The starting design is a 77-residue minibinder modelled against a DUF234 domain-containing protein from Actinomycetes. All structures and binding effects described here are computed rather than measured, and may be mistaken.

Target sequence: MQGLPGAPSREPRFAQAKRGSRVCARPTVAPTIRVVAAELPVSLRPSKERRYRVADPYLRFWLMFLDPHMAEIERMRGDLTLARIQERWTSWRGRAIEPLVRESLARLLPDGQLPAAPAIGGYWTRSNDVEIDLVGADRQPVAKELLFLGSVKWLENSAFDDHDLAALQKHRAALTDRPVPLVAVSRSGVGCSGLQAAYGPDELLGAWRRT

Starting binder sequence: MSDDDRVLLAVRDRNGRPRLLIVLDADGRLQAVPLGGVDARINDDFIVNVTDPSDDDLEPTPVEPDLTPAEYLERYA

This is the structural model for those sequences.
Amino acid sequence: MQGLPGAPSREPRFAQAKRGSRVCARPTVAPTIRVVAAELPVSLRPSKERRYRVADPYLRFWLMFLDPHMAEIERMRGDLTLARIQERWTSWRGRAIEPLVRESLARLLPDGQLPAAPAIGGYWTRSNDVEIDLVGADRQPVAKELLFLGSVKWLENSAFDDHDLAALQKHRAALTDRPVPLVAVSRSGVGCSGLQAAYGPDELLGAWRRT
Amino acid sequence: MSDDDRVLLAVRDRNGRPRLLIVLDADGRLQAVPLGGVDARINDDFIVNVTDPSDDDLEPTPVEPDLTPAEYLERYA
């Protein structure tokens, strides 16, 4: 039957895709705070280097690739849009997965290799010459103890290797003199030694099976 | 500032004064518009780094959709 009478809003949500926020007859304003996250670096010392980012990866995808080019899509040139997505996909995906990685680690720790981390954030300097994707700490933004430092490498054809480790070691040295354990989160495995722990897709997915 | 730009977020001090606008431009990139008391720079991938040397508690504030920066400032500054 079909007639399954849906709710009165029968058309797809984007029957008119014009400027990402309008559209149907009664646009609903969502508070902007839910789309932009604010963070401070997690470190042993206070920092005033606040970072704002789009919190929702689907919204970030829309804003980056679709919304600015809607006229192109409407005139049937979606091939140009796809080419831009393909060109930037690896970089976009690497940033998009960071919040999921942090939440997965929060759920799966402690795990025998690392302690529980009440806070998992990032670290960056004003010039961005040092940036660490994952900082596990006893609290944020000003920690008493750093529990681990890590990098995310989310590539299908490339393992986390000695180059990646050397970069993470250099950034650890810029952040602290302490011998904080190093970890990797990698889509395609690890090709180096010296990490305290490594996590891939299976481990990250396993963090969510406890619910 | 272009008429096609849209404010995503206003960061205000505790008196309600906007100190920074985070803007989406017509090319789909974030822009930072410092209005006073903060320094801001764009990072890649929709990240804005902000240095605030003041002691003020800055607070992100929701913005109604489709306001240009000029419309926002006329209404809220």
């Amino acid at each position: 039957m079909q007639g399954l009478p849906g709710a009165p809003s029968r058309e797809p949500r984007f029957a008119q895709a014009k400027r990402g926020s309008r559209v149907c007859a009664r646009p609903t304003v969502a508070p902007t705070i839910r789309v932009v996250a604010a963070e401070l670096p997690v470190s042993l010392r206070p920092s005033k280097e606040r970072r704002y980012r789009v919190a929702d990866p689907y919204l970030r995808f829309w804003l980056m690739f679709l919304d600015p080019h809607m006229a192109e899509i409407e005139r049937m040139r979606g091939d140009l849009t796809l080419a831009r997505i393909q060109e930037r996909w690896t970089s976009w995906r690497g940033r998009a997965i960071e919040p999921l990685v942090r939440e997965s680690l929060a759920r799966l720790l402690p795990d025998g290799q690392l302690p529980a981390a009440p806070a998992i954030g990032g670290y960056w300097t004003r010039s961005n010459d040092v940036e660490i994707d994952l900082v596990g700490a006893d609290r944020q933004p000003v920690a008493k103890e750093l529990l681990f430092l890590g990098s995310v490498k989310w590539l299908e054809n490339s393992a986390f290797d000695d180059h990646d480790l050397a970069a993470l070691q250099k950034h650890r040295a810029a952040l602290t003199d302490r011998p904080v354990p190093l970890v990797a989160v990698s889509r395609s495995g690890v090709g180096c030694s010296g990490l305290q722990a490594a996590y891939g897709p299976d481990e990250l997915l396993g963090a969510w099976r406890r619910t | 500032m272009s008429d096609d730009d849209r404010v995503l977020l206003a960061v205000r001090d505790r008196n309600g004064r906007p100190r920074l606008l985070i803007v989406l431009d017509a090319d789909g990139r974030l822009q930072a518009v410092p209005l006073g008391g903060v320094d801001a720079r764009i990072n890649d991938d929709f990240i804005v780094n902000v240095t605030d040397p003041s002691d003020d508690d800055l607070e992100p504030t929701p913005v109604e959709p489709d306001l240009t920066p000029a419309e926002y400032l006329e209404r809220y500054a």

Residues belong to the binder unless marked as the target's. The binder's fifth strand pairs with a target strand, through backbone hydrogen bonds from V48 to target Y52 and from V50 to target R50. L9, V11, I22, V50 and P60 gather around target Y52, while F46 rests against target V54, R60, L63 and M64. D39 forms a salt bridge with target R126, as D44 and D45 do with target R95. Each mutant is built on, and compared with, the best design so far, called the baseline.

## Mutant 1: V11E

With V11E, the predicted affinity for the target rises. Valine, on the first strand, only lies against target Y52. Glutamate keeps that contact, hydrogen-bonds to the tyrosine and forms a salt bridge with target R50. As the binder shifts, V50 and D52 also gain contacts with that arginine. These additions plausibly explain the gain, and V11E enters the baseline.

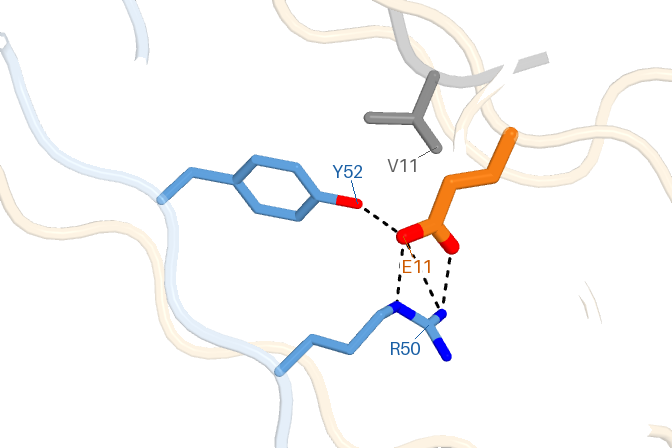
V11E beside target R50 and Y52, with the old side chain gray, the new one orange and target residues blue. In every panel, a dashed line is a polar contact in that particular model; the text follows the consensus of the predictions, so the two can differ.

## Mutant 2: D27K

The computed verdict on D27K is an equivalent binder. Although the pose shifts, either side chain in this loop merely grazes target D67, which may be why reversing the charge matters so little. D27 stays.

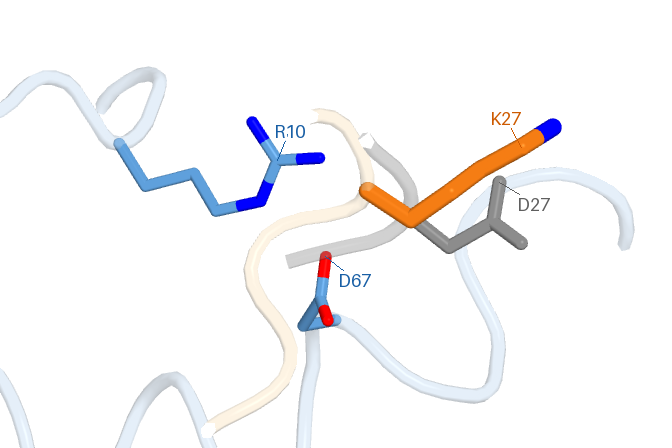
D27K with target R10 and D67.

## Mutant 3: V50K

The V50K variant is predicted to bind worse. Lysine finds a salt bridge with target E49 and hydrogen bonds with target R126, but gives up valine's backbone pairing with target R50 and its packing against target R50 and Y52. Nearby, N49 and T51 lose hydrogen bonds to target R51 and E49, respectively. The new contacts apparently cannot repay the disturbance to the paired strands, and V50 stays.

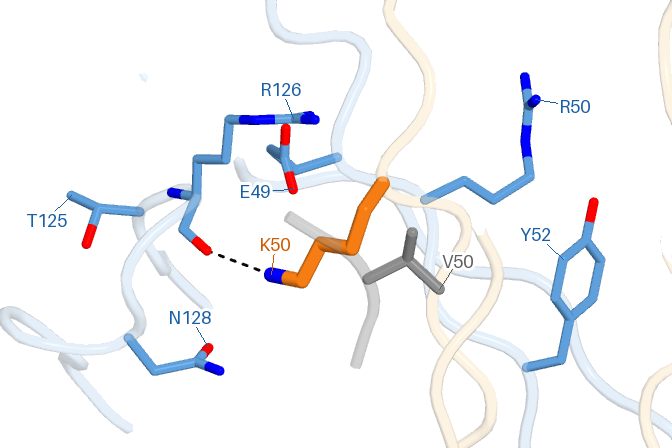
V50K among target E49, R50, Y52 and R126.

## Mutant 4: I47E

I47E is a predicted gain for binding. Isoleucine, on the fifth strand, lies among target R51, R53 and R95 without offsetting their charge. Glutamate preserves the packing and forms salt bridges with these arginines, which seems to outweigh its closeness to the like-charged target E131. I47E joins V11E in the baseline.

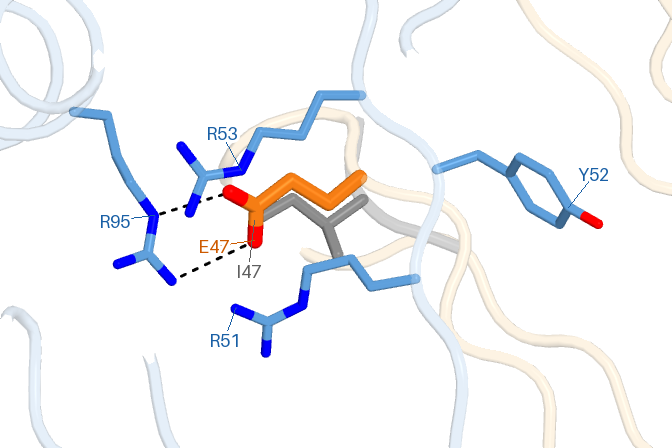
I47E with target R51, Y52, R53 and R95.

## Mutant 5: V48L

With V48L, the modelled affinity stays about where it was. Leucine retains the backbone hydrogen bond to target Y52 and adds packing against it. The shifted binder gains contacts through L20, I22 and L30, but D45 loses its hold on target R60 and R95. Gains and losses may cancel, and the swap is not kept.

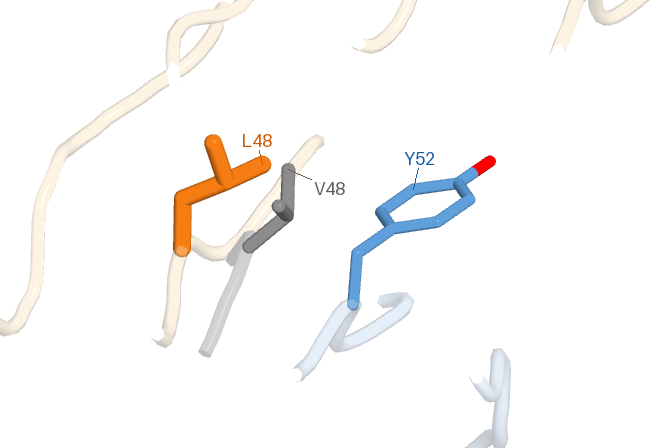
V48L beside target Y52.

## Mutant 6: R29Q/D39L/V48L

For R29Q/D39L/V48L, the prediction is a severely impaired binder. In the baseline, R29 has no steady partner, D39 pairs with target R126 and V48 bonds to the backbone of target Y52. The mutant cannot be placed reliably on the target. Since V48L alone is tolerated, removal of the D39 salt bridge is a suspect, but no single swap can be blamed. None is retained.

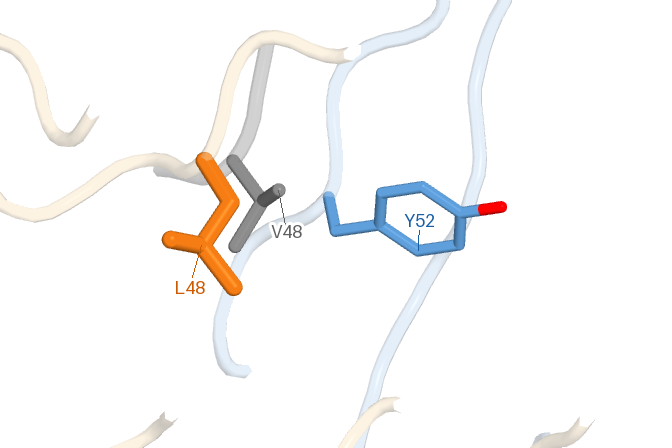
The V48L swap of this mutant, with target Y52.

## Mutant 7: V50W

The V50W variant is expected to bind far worse. No trustworthy pose emerges, so the tryptophan's contacts are unknown. Taken with V50K, the result suggests that the space beside target R50 and Y52 suits a compact side chain like valine, which also favors strand structure. The baseline is unchanged.

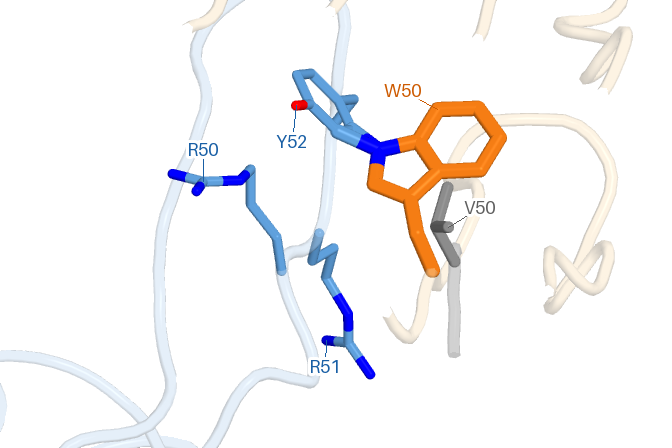
V50W with target R50, R51 and Y52.

## Mutant 8: R29E

R29E is computed to be binding-neutral. Arginine on the third strand has no lasting target contact in the baseline, and glutamate only brushes target P68 in a shifted pose. Neither charge appears to contribute much, and R29 stays.

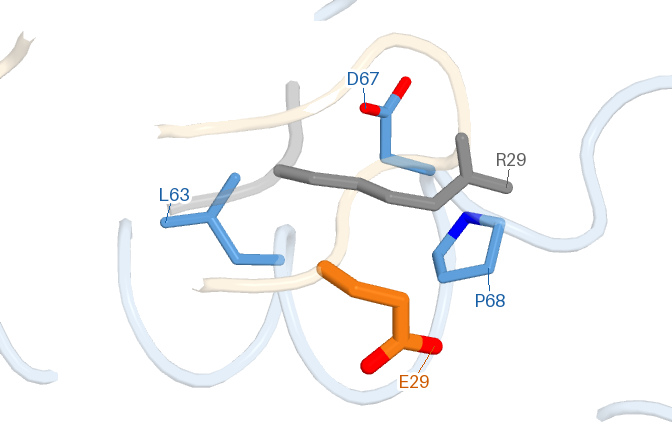
R29E with target L63, D67 and P68.

## Mutant 9: I42T

With I42T, the predicted affinity rises. Neither residue at this fourth-strand position touches the target steadily, so direct contacts do not explain the gain. The effect may be indirect: the binder shifts, bringing L30 against target R53 and V54, although R29 nears the like-charged target R88 and D45 loses some contact with target R60 and R95. I42T is carried forward.

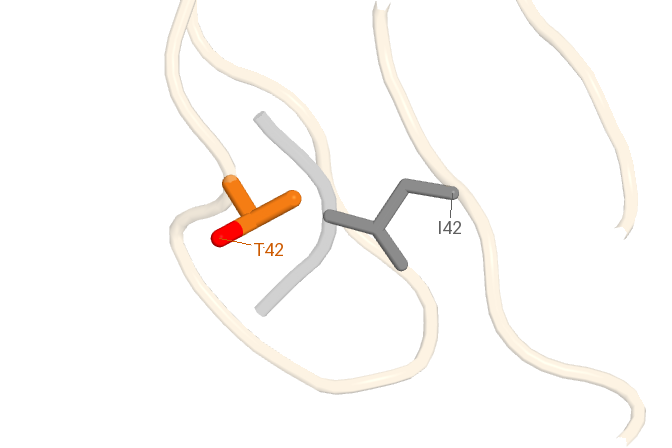
I42T, with no target residue close enough to draw.

## Mutant 10: D44T

D44T yields an equivalent binder in the predictions. The loop aspartate forms a salt bridge with target R95, whereas threonine hardly reaches it. That bridge seems dispensable, perhaps because D45 and E47 engage the same arginine. The baseline keeps D44.

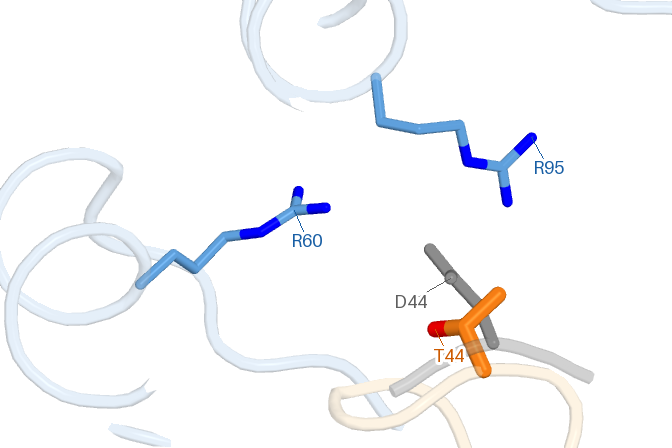
D44T with target R60 and R95.

## Mutant 11: L24R/E47I/T51S

For L24R/E47I/T51S, the modelled interface binds worse. Arginine at position 24, on the second strand, loses leucine's contact with target L63. Isoleucine at 47 lies against target R51, R53 and R95 but forfeits the salt bridges. Serine at 51 keeps the hydrogen bond to target E49 without threonine's packing against target E49 and R126. Undoing I47E probably contributes, though the costs cannot be separated. All the swaps are dropped.

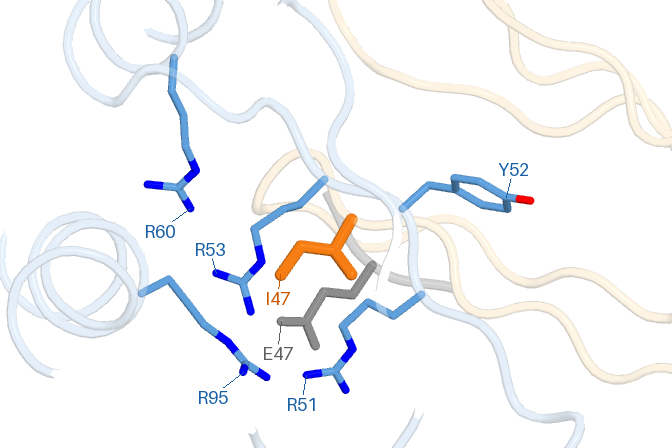
E47I with target R51, R53 and R95.

## Mutant 12: L24E

L24E is a large predicted loss for binding. Leucine's nonpolar contact with target L63 gives way to a salt bridge with target R34 in a shifted pose. Meanwhile F46 parts from target R60, and D44 from target R95. A charged side chain seems a poor substitute for leucine here, consistent with the lost contact in L24R. L24 stays.

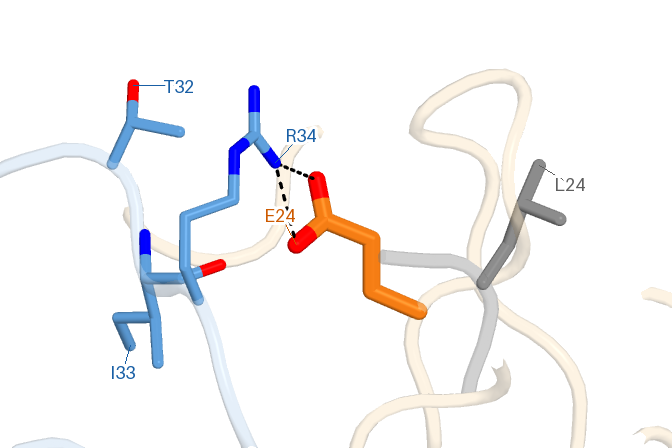
L24E with target T32, I33 and R34, the old binder laid onto the new pose.

## Mutant 13: D39E

With D39E, the expected affinity is essentially unchanged. Both acids reach from the fourth strand to form a salt bridge with target R126, so the extra length appears to offer nothing. D39 is retained.

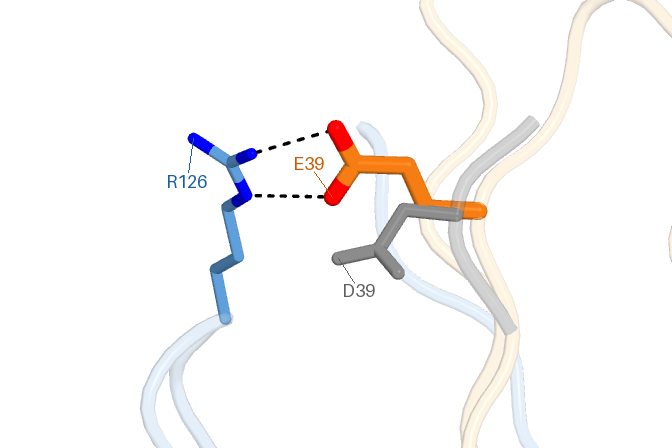
D39E beside target R126.

## Mutant 14: L8Y/R19L/P60L

The computed verdict on L8Y/R19L/P60L is an impaired binder. On the first strand, L8 touches target V35 and V36, whereas tyrosine reaches only the former. On the sixth, replacing P60 removes its contact with target Y52. Position 19 has no steady partner either way. The pose shifts, costing E11 its salt bridge and V50 its packing with target R50. Poorer packing may underlie the loss, but no swap is isolated, and none is kept.

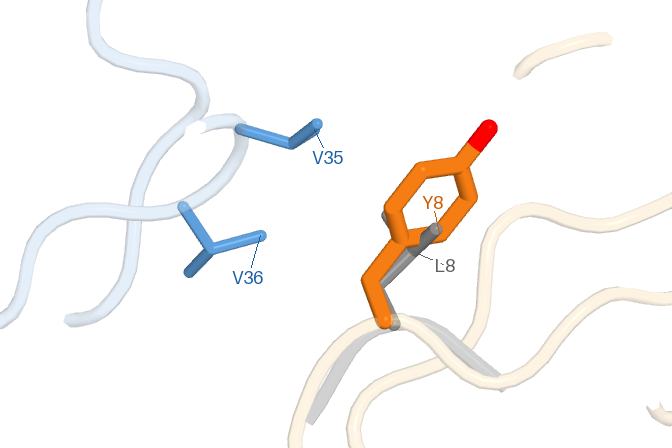
L8Y with target V35 and V36, the old binder laid onto the new pose.

## Mutant 15: V48Y

The V48Y variant is predicted to bind far worse. The backbone hydrogen bond to target Y52 survives, but the binder moves. Although L20 and I22 gain contacts, R41 loses a salt bridge with target E49, V50 its packing against target R50, and D52 its backbone pairing with target K48. The site apparently accommodates leucine but not a bulky aromatic ring. V48 stays.

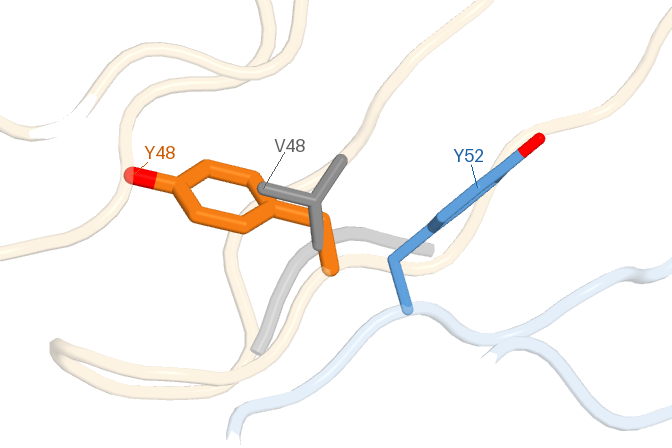
V48Y beside target Y52.

## Mutant 16: E11V/S54D/P62L

E11V/S54D/P62L is a modelled gain for binding. Leucine at 62, on the sixth strand, meets target V35, where proline had no steady contact. In a loop, S54 skims target K48, while aspartate has no regular partner. Valine at 11 still lies against target Y52 but surrenders glutamate's hydrogen bond to it and the salt bridge with target R50.

In the shifted pose, L8 reaches target L63 and D45 hydrogen-bonds to target R60 and S91, while L9 and I22 leave target Y52. The new packing may help, but no swap can be credited alone, and the result does not show that valine is preferable at 11. All are carried forward.

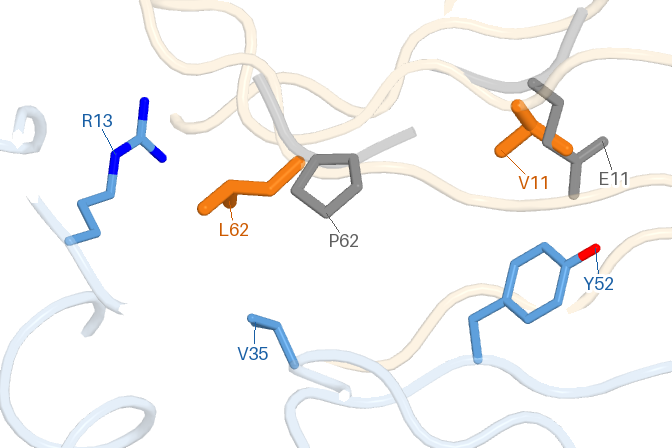
P62L and E11V with target R13, V35 and Y52, the old binder laid onto the new pose.

## Final design and target preferences

The best design is mutant 16, which differs from the start by I42T/I47E/S54D/P62L and is predicted to bind far better than the starting design.

Final binder sequence: MSDDDRVLLAVRDRNGRPRLLIVLDADGRLQAVPLGGVDARTNDDFEVNVTDPDDDDLEPTLVEPDLTPAEYLERYA

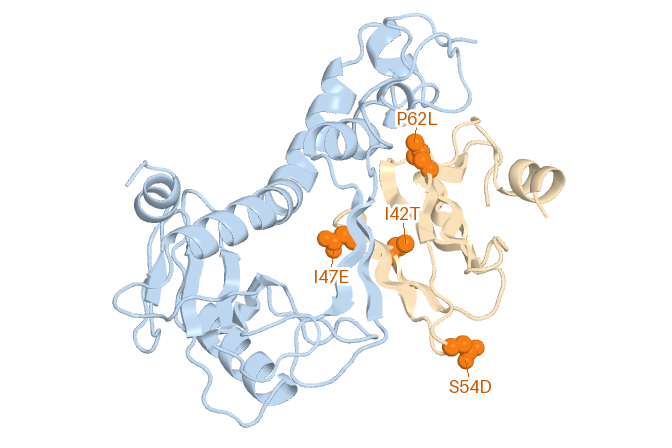
The final complex, with the target pale blue, the binder pale orange and side chains that differ from the start as orange spheres.

The predictions favor a binder strand that pairs with the backbone of target R50 and Y52, with valine at 50 and valine or leucine at 48. Around it they favor nonpolar packing: F46 and L24 at the patch around target L63, P60 against target V36 and Y52, and possibly L62 against target V35. Acids suit the target's arginines, most clearly glutamate at 47 facing target R51, R53 and R95, with D45 alongside. Glutamate at 11 helps as a single swap but is not essential, and threonine at 42 helps without steady contact.

The predictions disfavor aromatic bulk at 48 or 50, lysine at 50 and charge in place of L24. A new salt bridge appears to be a poor trade when it costs strand pairing or nonpolar packing.